User: The target is the DNA mismatch repair protein MutT from Lactobacillaceae.

Target sequence: MKRTTEIELTNMCIIKNGNAVLVMNKTDSEFEKSLTFPGGHVEPAESIQDSVIREVKEETGLTIESPQLKSFVNFDLGQQNKELIFIYEAEYNAKILKTPVRQTYEGKVYWISQEQLKQRQMNQVINAVYSSWLKGESKELYFSVQDS

Starting minibinder: MELSLEERREKLYNILRKGAKSAYRHNFRPSLSQIYKFAQEKGISNSDARVFYKILQELYKDYKNVTEEEWLRKFDELMEKRPFTYKFSESALQ

Modelled complex:
């Protein structure tokens, strides 16, 4: 048995302005059919914080400053493979929020109130992330799957 | 529900190839959790999901330098060489 585990490093950023948070919905994606927060992979030779800033800019066009690490997801997939999702928060200080922020054939990026997002369908991992964030929790969120 | 092994092979191939095409077209590298969620939605076993993930990791090494046709040709080659179980949940076999 190996003493090491292969880890995929990813991030997710909850970007807020007052009561609004930024979400994404991908058009006709096979992999993400519900609302999610901006995020992506941590690339070699960049910090996790820098990867958050880069991914947000790439996906939304927004420039955020000093995102803060809040929690992480430990997604254990068995066979010595896991994904660690680092959950960041950023405040976007704009006097007027333009929405949608971006709409292309790939999808839509838009502002939604925290209350309205609570009513929307999101996958299990993202629901747990959002619920924990609303409660102000800073903790590990652990998920595991079993072979079928 | 009774699908033959060949029908299961064809079903899996069509699902995964569509996924590979979607990843290319959206310039999107699915994470491990996104692959397992995709598999759950399609009724694909976790074992087969892991194999698919590894295929996508291999494809992404040269992502920027290939056309969709080349991407899918390489996907077909990799899928042929990998050990899939072809197991589906009962709901996916209906």
């Amino acid at each position: 048995m190996k003493r090491t585990t292969e880890i995929e490093l990813t991030n997710m950023c909850i970007i807020k302005n007052g009561n609004a948070v930024l979400v994404m919905n991908k058009t006709d994606s096979e992999f993400e059919k519900s609302l999610t927060f901006p995020g992506g992979h941590v690339e070699p030779a960049e910090s996790i914080q820098d990867s958050v800033i880069r991914e947000v800019k790439e996906e939304t066009g927004l420039t955020i400053e000093s995102p803060q690490l809040k929690s992480f997801v430990n997604f254990d997939l068995g066979q010595q493979n896991k994904e660690l999702i680092f959950i960041y928060e950023a405040e976007y200080n704009a006097k007027i929020l333009k929405t949608p922020v971006r709409q292309t054939y790939e999808g839509k990026v838009y502002w939604i109130s925290q209350e309205q997002l609570k009513q929307r369908q999101m996958n299990q991992v993202i629901n747990a992330v959002y619920s924990s964030w609303l409660k102000g929790e800073s903790k590990e969120l652990y998920f595991s799957v079993q072979d079928s | 529900m009774e699908l033959s092994l060949e029908e299961r092979r064809e079903k899996l191939y069509n699902i995964l190839r569509k996924g590979a095409k979607s990843a290319y077209r959206h310039n999107f590298r699915p994470s491990l959790s996104q692959i397992y969620k995709f598999a759950q939605e399609k009724g694909i076993s976790n074992s087969d999901a892991r194999v698919f993930y590894k295929i996508l990791q291999e494809l992404y090494k040269d992502y920027k330098n290939v056309t969709e046709e080349e991407w899918l040709r390489k996907f077909d080659e990799l899928m042929e060489k990998r050990p899939f179980t072809y197991k589906f949940s009962e709901s996916a076999l209906q």

Advisor: All structures and effects on binding here come from a prediction model's assessment of the interface, not from measurement.

User: What does Y36E do?

Advisor: Binder Y36, in helix 2, rests against target L77. With glutamate there, the modelled interface deteriorates sharply. The model can no longer place the binder with confidence, probably because a charge replaces a ring that covered a hydrophobic spot. The starting design remains the baseline.

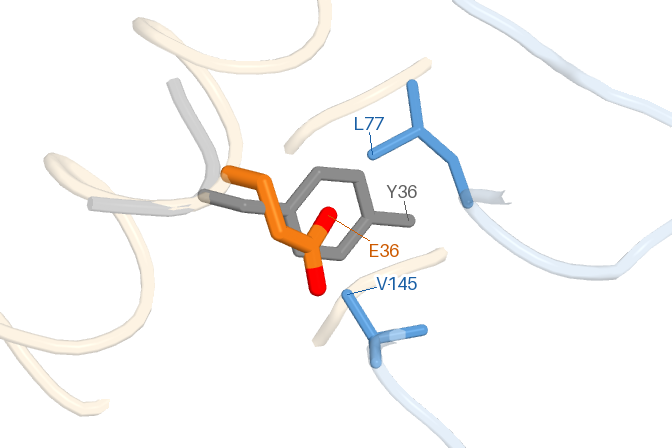
Y36E beside target L77 and V145, with the old side chain gray, the new one orange and target residues blue. The close-ups each come from a single predicted structure, whose polar contacts are dashed; a bond that most other predictions lack is treated as absent in the text.

User: What about K18R/L32R?

Advisor: K18 in helix 1 forms a salt bridge with target E30, while L32 in helix 2 touches target L77 and N81 and bonds to E8 through its backbone. The pair scores about level and is dropped. R18 loses the bridge, but R32 pairs with target E6 and E8 and still touches L77, so gains and losses may cancel.

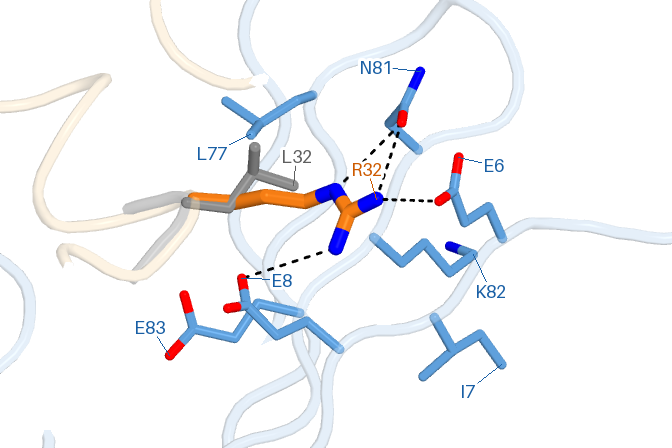
L32R among target E6, E8, L77, N81 and E83.

User: And P30S/Y53K?

Advisor: Loop residue P30 leans on target F31, and Y53 in helix 3 hydrogen-bonds to target E8. The modelled interface holds steady, so the baseline stays. Serine makes little contact, which a salt bridge from K53 to target E8 may offset.

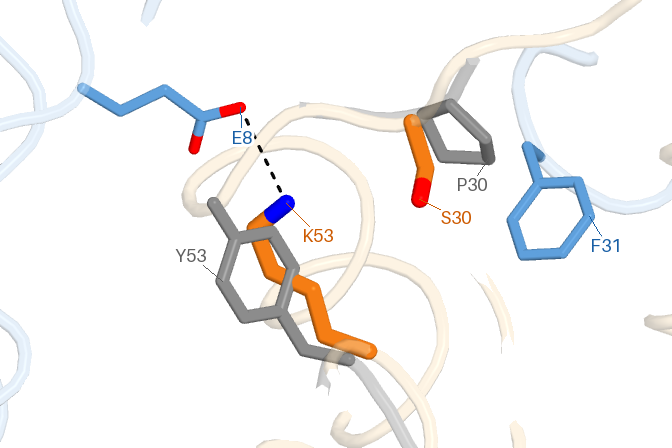
P30S/Y53K with target E8 and F31.

User: How does R25H fare?

Advisor: R25 in helix 1 only grazes target Y105 and E106. The score hardly moves, and arginine stays. Histidine merely brushes E106, suggesting a peripheral position.

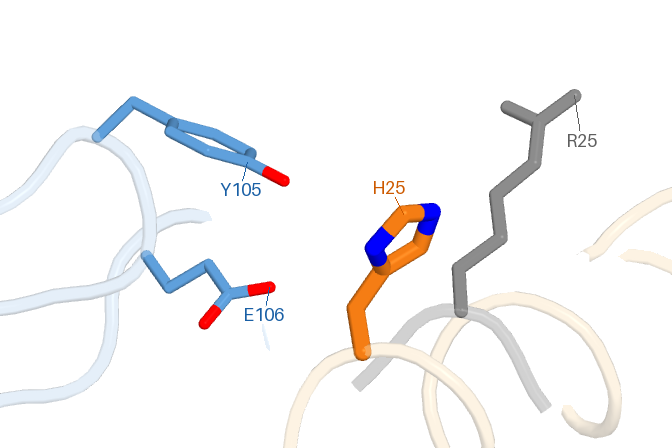
R25H near target Y105 and E106.

User: What happens with K37R?

Advisor: K37 in helix 2 scarcely reaches target F31 and N123. The modelled interface improves, making this the baseline. Arginine settles against target N123, binder L32 and Y36 gain contact with target F75, and L32 also meets target E83. The longer side chain may seat the helix better.

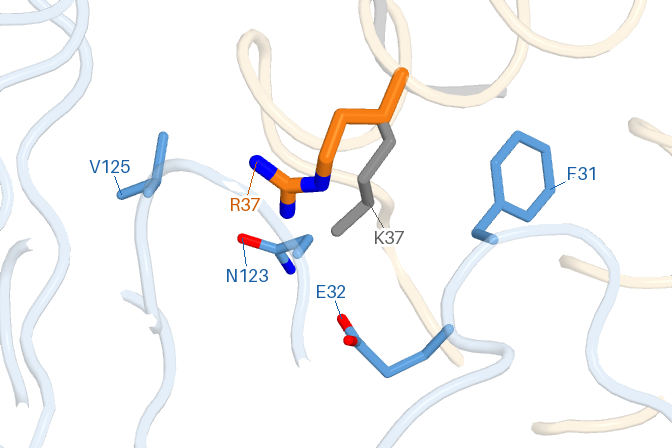
K37R with target F31, E32, N123 and V125.

User: And E41D?

Advisor: E41 in helix 2 forms a salt bridge with target K33. Binding is about as likely, by the model, and glutamate stays. The shorter aspartate has no lasting contact, so that bridge seems to contribute little.

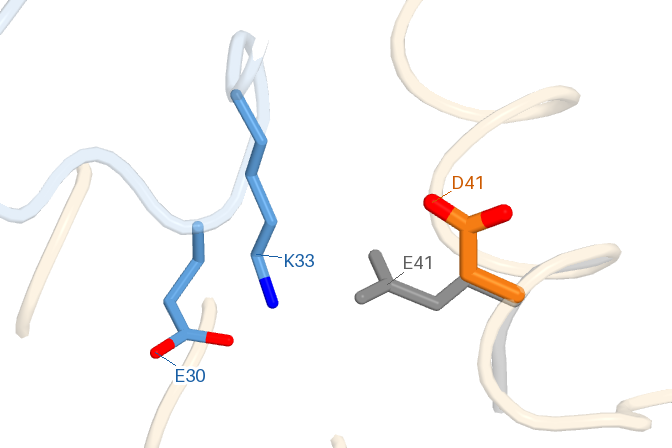
E41D near target E30 and K33.

User: What does N46V change?

Advisor: N46 in helix 3 touches target L77 and hydrogen-bonds to D147. The variant is superior by the score and becomes the baseline. Valine gives up the hydrogen bond but lies against target L77, V145 and D147. A nonpolar side chain probably suits this largely hydrophobic patch.

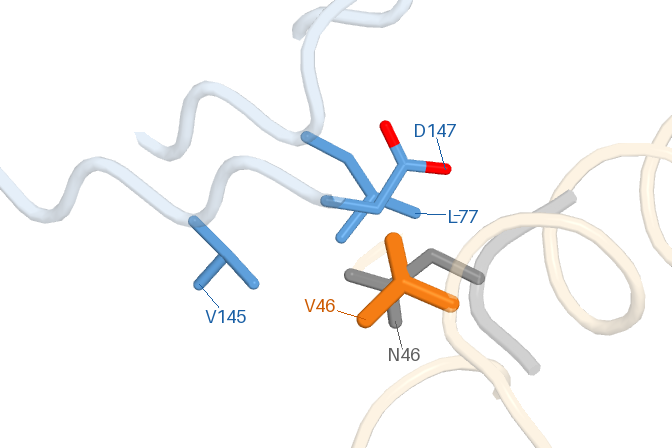
N46V beside target L77, V145 and D147.

User: How about R37F/Y60W?

Advisor: In this baseline, R37 touches target N123 and pairs with E32, while binder Y60 in helix 3 has no stable contact. By the model, binding becomes more likely, and both mutations carry forward. F37 spreads across target N123, Q124 and V125, whereas W60 stays off the interface. The ring's broader packing is the likelier cause, though this step does not separate the two.

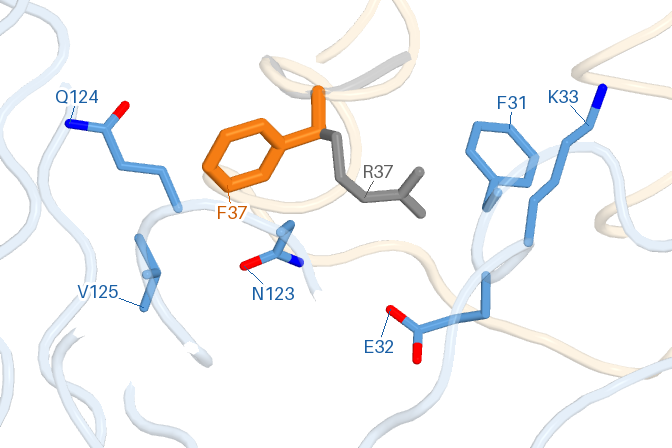
R37F with target E32, N123, Q124 and V125.

User: What comes of L32F/F52L?

Advisor: L32 now nestles among target F75, L77, N81, K82 and E83, and F52 in helix 3 meets target F31. The result is far inferior by the score and is discarded. F32 keeps only target L77 and the backbone bond to E8, L52 loses contact, and binder Y36, V46 and R50 all leave L77. Crowding at position 32, lost packing at 52, or both could be responsible.

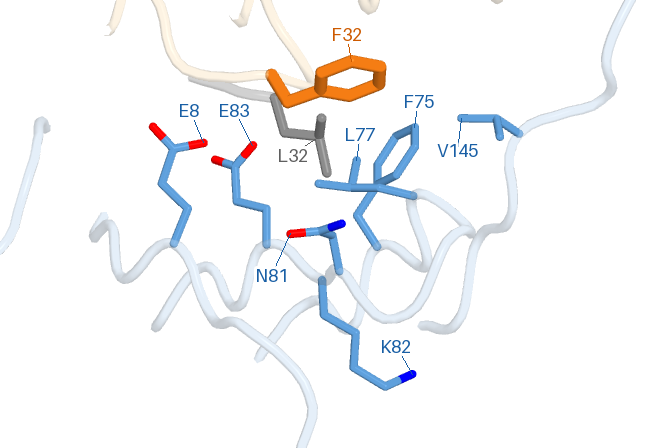
L32F among target E8, F75, L77, N81 and E83.

User: And L32E alone?

Advisor: This replaces the same leucine, whose backbone bonds to target E8 and E83. The modelled interface deteriorates, so leucine stays. The new glutamate sits near the like charge of target E8, loses most of leucine's packing, and again binder Y36, V46 and R50 leave target L77. Repulsion may compound a poorer fit.

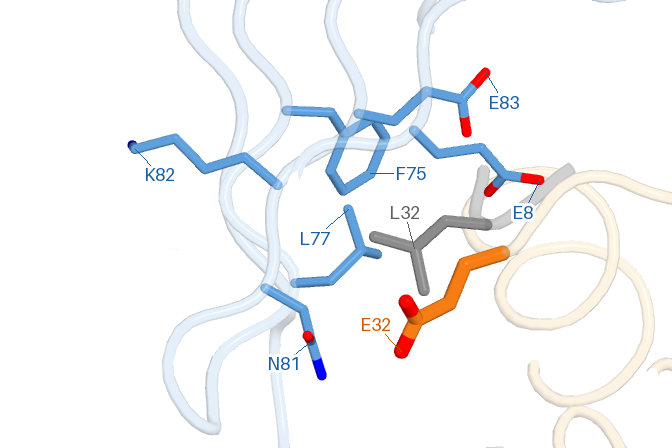
L32E among target E8, F75, L77 and E83.

User: What about F28L?

Advisor: Loop residue F28 lies against target F31 and E32. The score is essentially unchanged, as is the baseline. Leucine keeps both contacts, so the ring appears unnecessary.

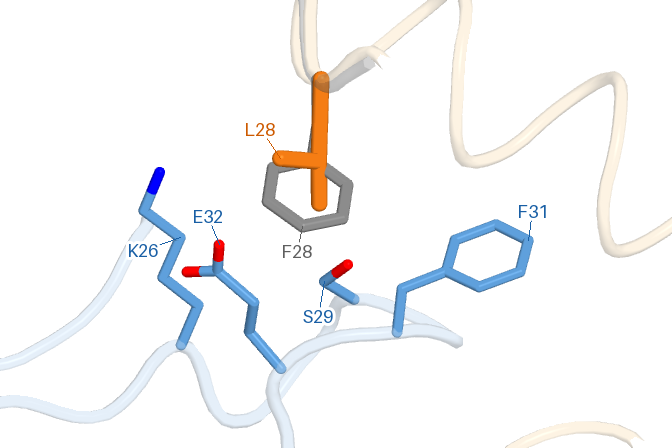
F28L with target K26, S29, F31 and E32.

User: And L56M?

Advisor: L56 in helix 3 makes no consistent contact with the target. The variant ties with the baseline and is set aside. Methionine makes none either, which probably explains the tie.

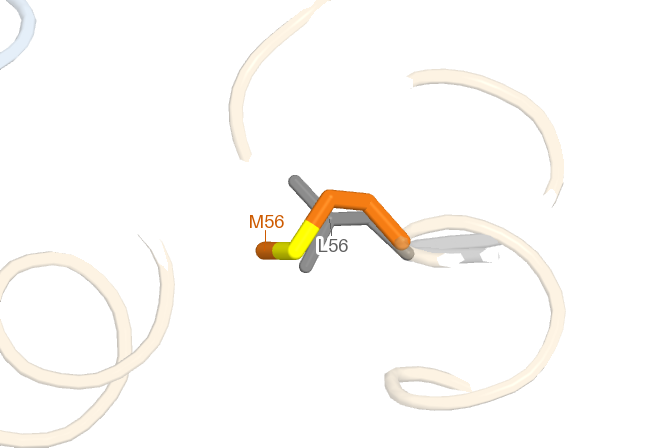
L56M, with no target residue near enough to draw.

User: How does L32N compare?

Advisor: The leucine sits against the target's strands, between F75 and E83. With asparagine, binding is less likely by the model, and the mutation is dropped. N32 keeps both backbone bonds and adds a hydrogen bond to target E8, yet packs only against L77, which binder Y36, V46 and R50 again lose. A short polar group apparently cannot replace leucine's packing, whereas the long arginine tolerated in an earlier pair may partly do so.

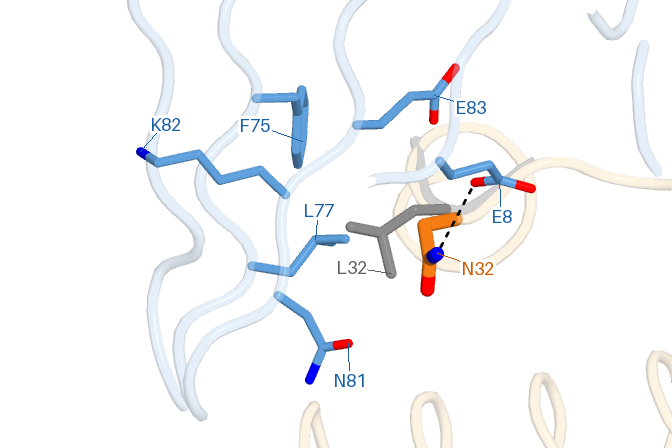
L32N among target E8, F75, L77 and E83.

User: What does F28N/R29K do?

Advisor: In the binder's loop, F28 touches target F31 and E32, and R29 touches target H41. The modelled interface is comparable, and neither mutation is kept. N28 only skims target K26, while K29 retains H41 and gains a salt bridge to target E8. Either that compensates, or the lost packing matters little.

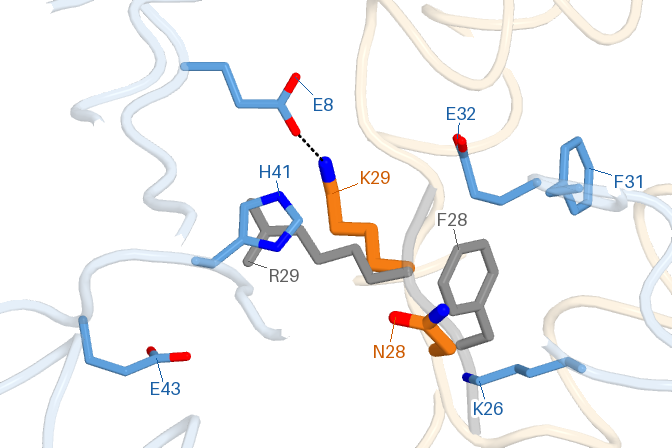
F28N/R29K with target E8, K26, F31, E32 and H41.

User: And E41K?

Advisor: This reverses the charge that pairs with target K33. The score barely shifts, and the baseline stands. Lysine hardly reaches K33, which again suggests a dispensable salt bridge.

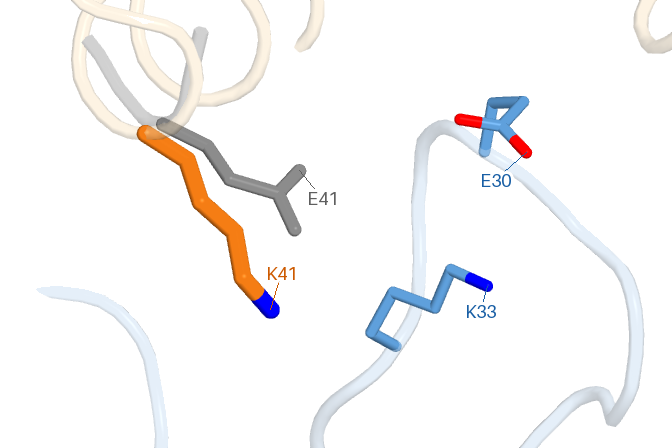
E41K near target E30 and K33.

User: What happens with F38Y?

Advisor: F38 in helix 2 rests on target E30 and F31. The model finds binding about equally likely, so phenylalanine stays. Tyrosine makes the same contacts, its hydroxyl apparently adding nothing.

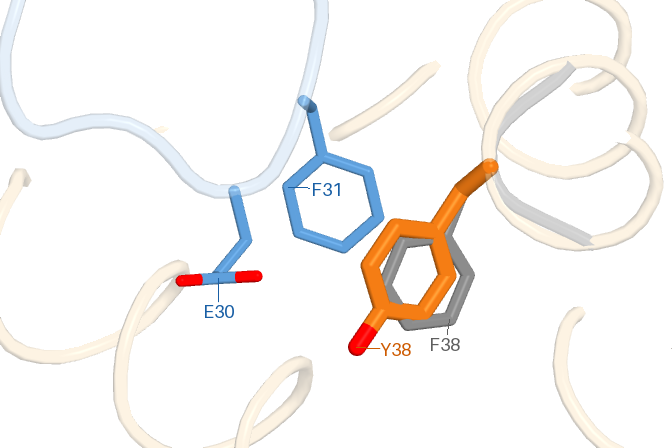
F38Y beside target E30 and F31.

User: And F38W?

Advisor: This enlarges the same ring over target E30 and F31. The variant scores on a par with the baseline and is not adopted. Tryptophan keeps the packing and hydrogen-bonds to E30, but binder K18 and E41 lose their salt bridges, perhaps an even trade.

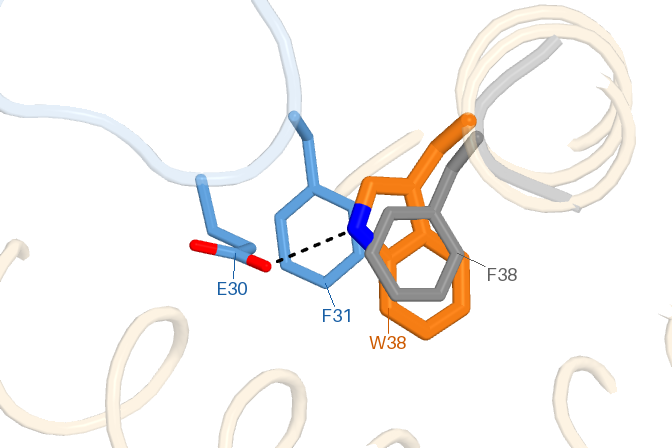
F38W beside target E30 and F31.

User: How about A23L/K54R?

Advisor: A23 in helix 1 just brushes target F31, and K54 in helix 3 pairs with target E6 and hydrogen-bonds to N81. The modelled interface neither improves nor deteriorates appreciably, so the baseline holds. L23 meets target F31, and R54 adds a bond to the backbone of target Q80. Binder P30 loses target F31 and binder S22 its bond to target E30, possibly cancelling those gains.

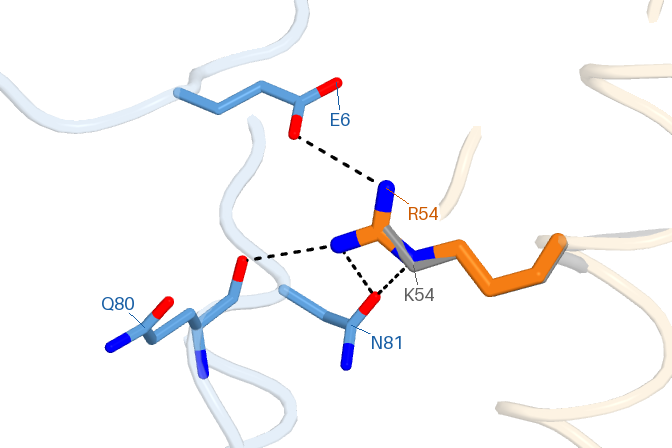
K54R with target E6, Q80 and N81.

User: Which design ranks highest overall?

Advisor: The one carrying K37F/N46V/Y60W relative to the start. It is far superior to the start by the score, and its interface is predicted with confidence.

Final sequence: MELSLEERREKLYNILRKGAKSAYRHNFRPSLSQIYFFAQEKGISVSDARVFYKILQELWKDYKNVTEEEWLRKFDELMEKRPFTYKFSESALQ

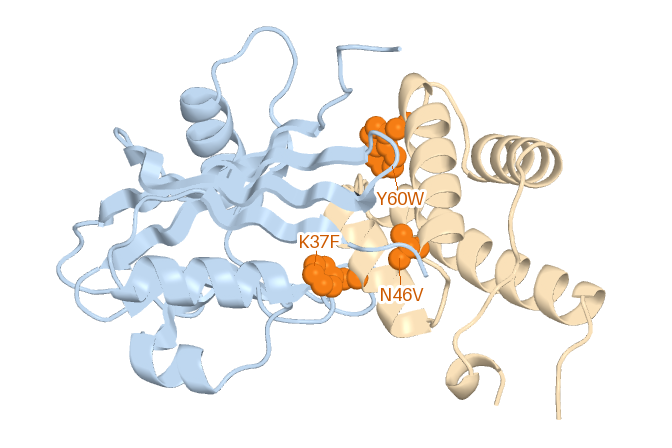
The final complex, with the target pale blue, the binder pale orange and side chains that differ from the start as orange spheres.

User: What does this target want from a binder?

Advisor: The predictions favor nonpolar cover for the target's strand surface around F75, L77 and V145, supplied by binder L32, Y36 and V46. At binder position 37 they favor a large side chain that reaches target N123, with phenylalanine ranking highest, though only tested alongside Y60W. Hydrogen bonds from binder S31, S33 and the L32 backbone to target E83, and from L32 and Y53 to target E8, border this core.

A second patch forms around target F31, where any of the three aromatic residues tried serves at binder position 38. Binder F52 is prudent to keep, although its role is never isolated. Binder positions 25, 28, 41 and 56 tolerate the changes tried, and extra polar contacts bring no clear predicted gain.

The predictions argue against glutamate at binder position 36, glutamate or asparagine at 32, and the L32F/F52L pair. Each either unsettles the whole pose or strips packing from target L77.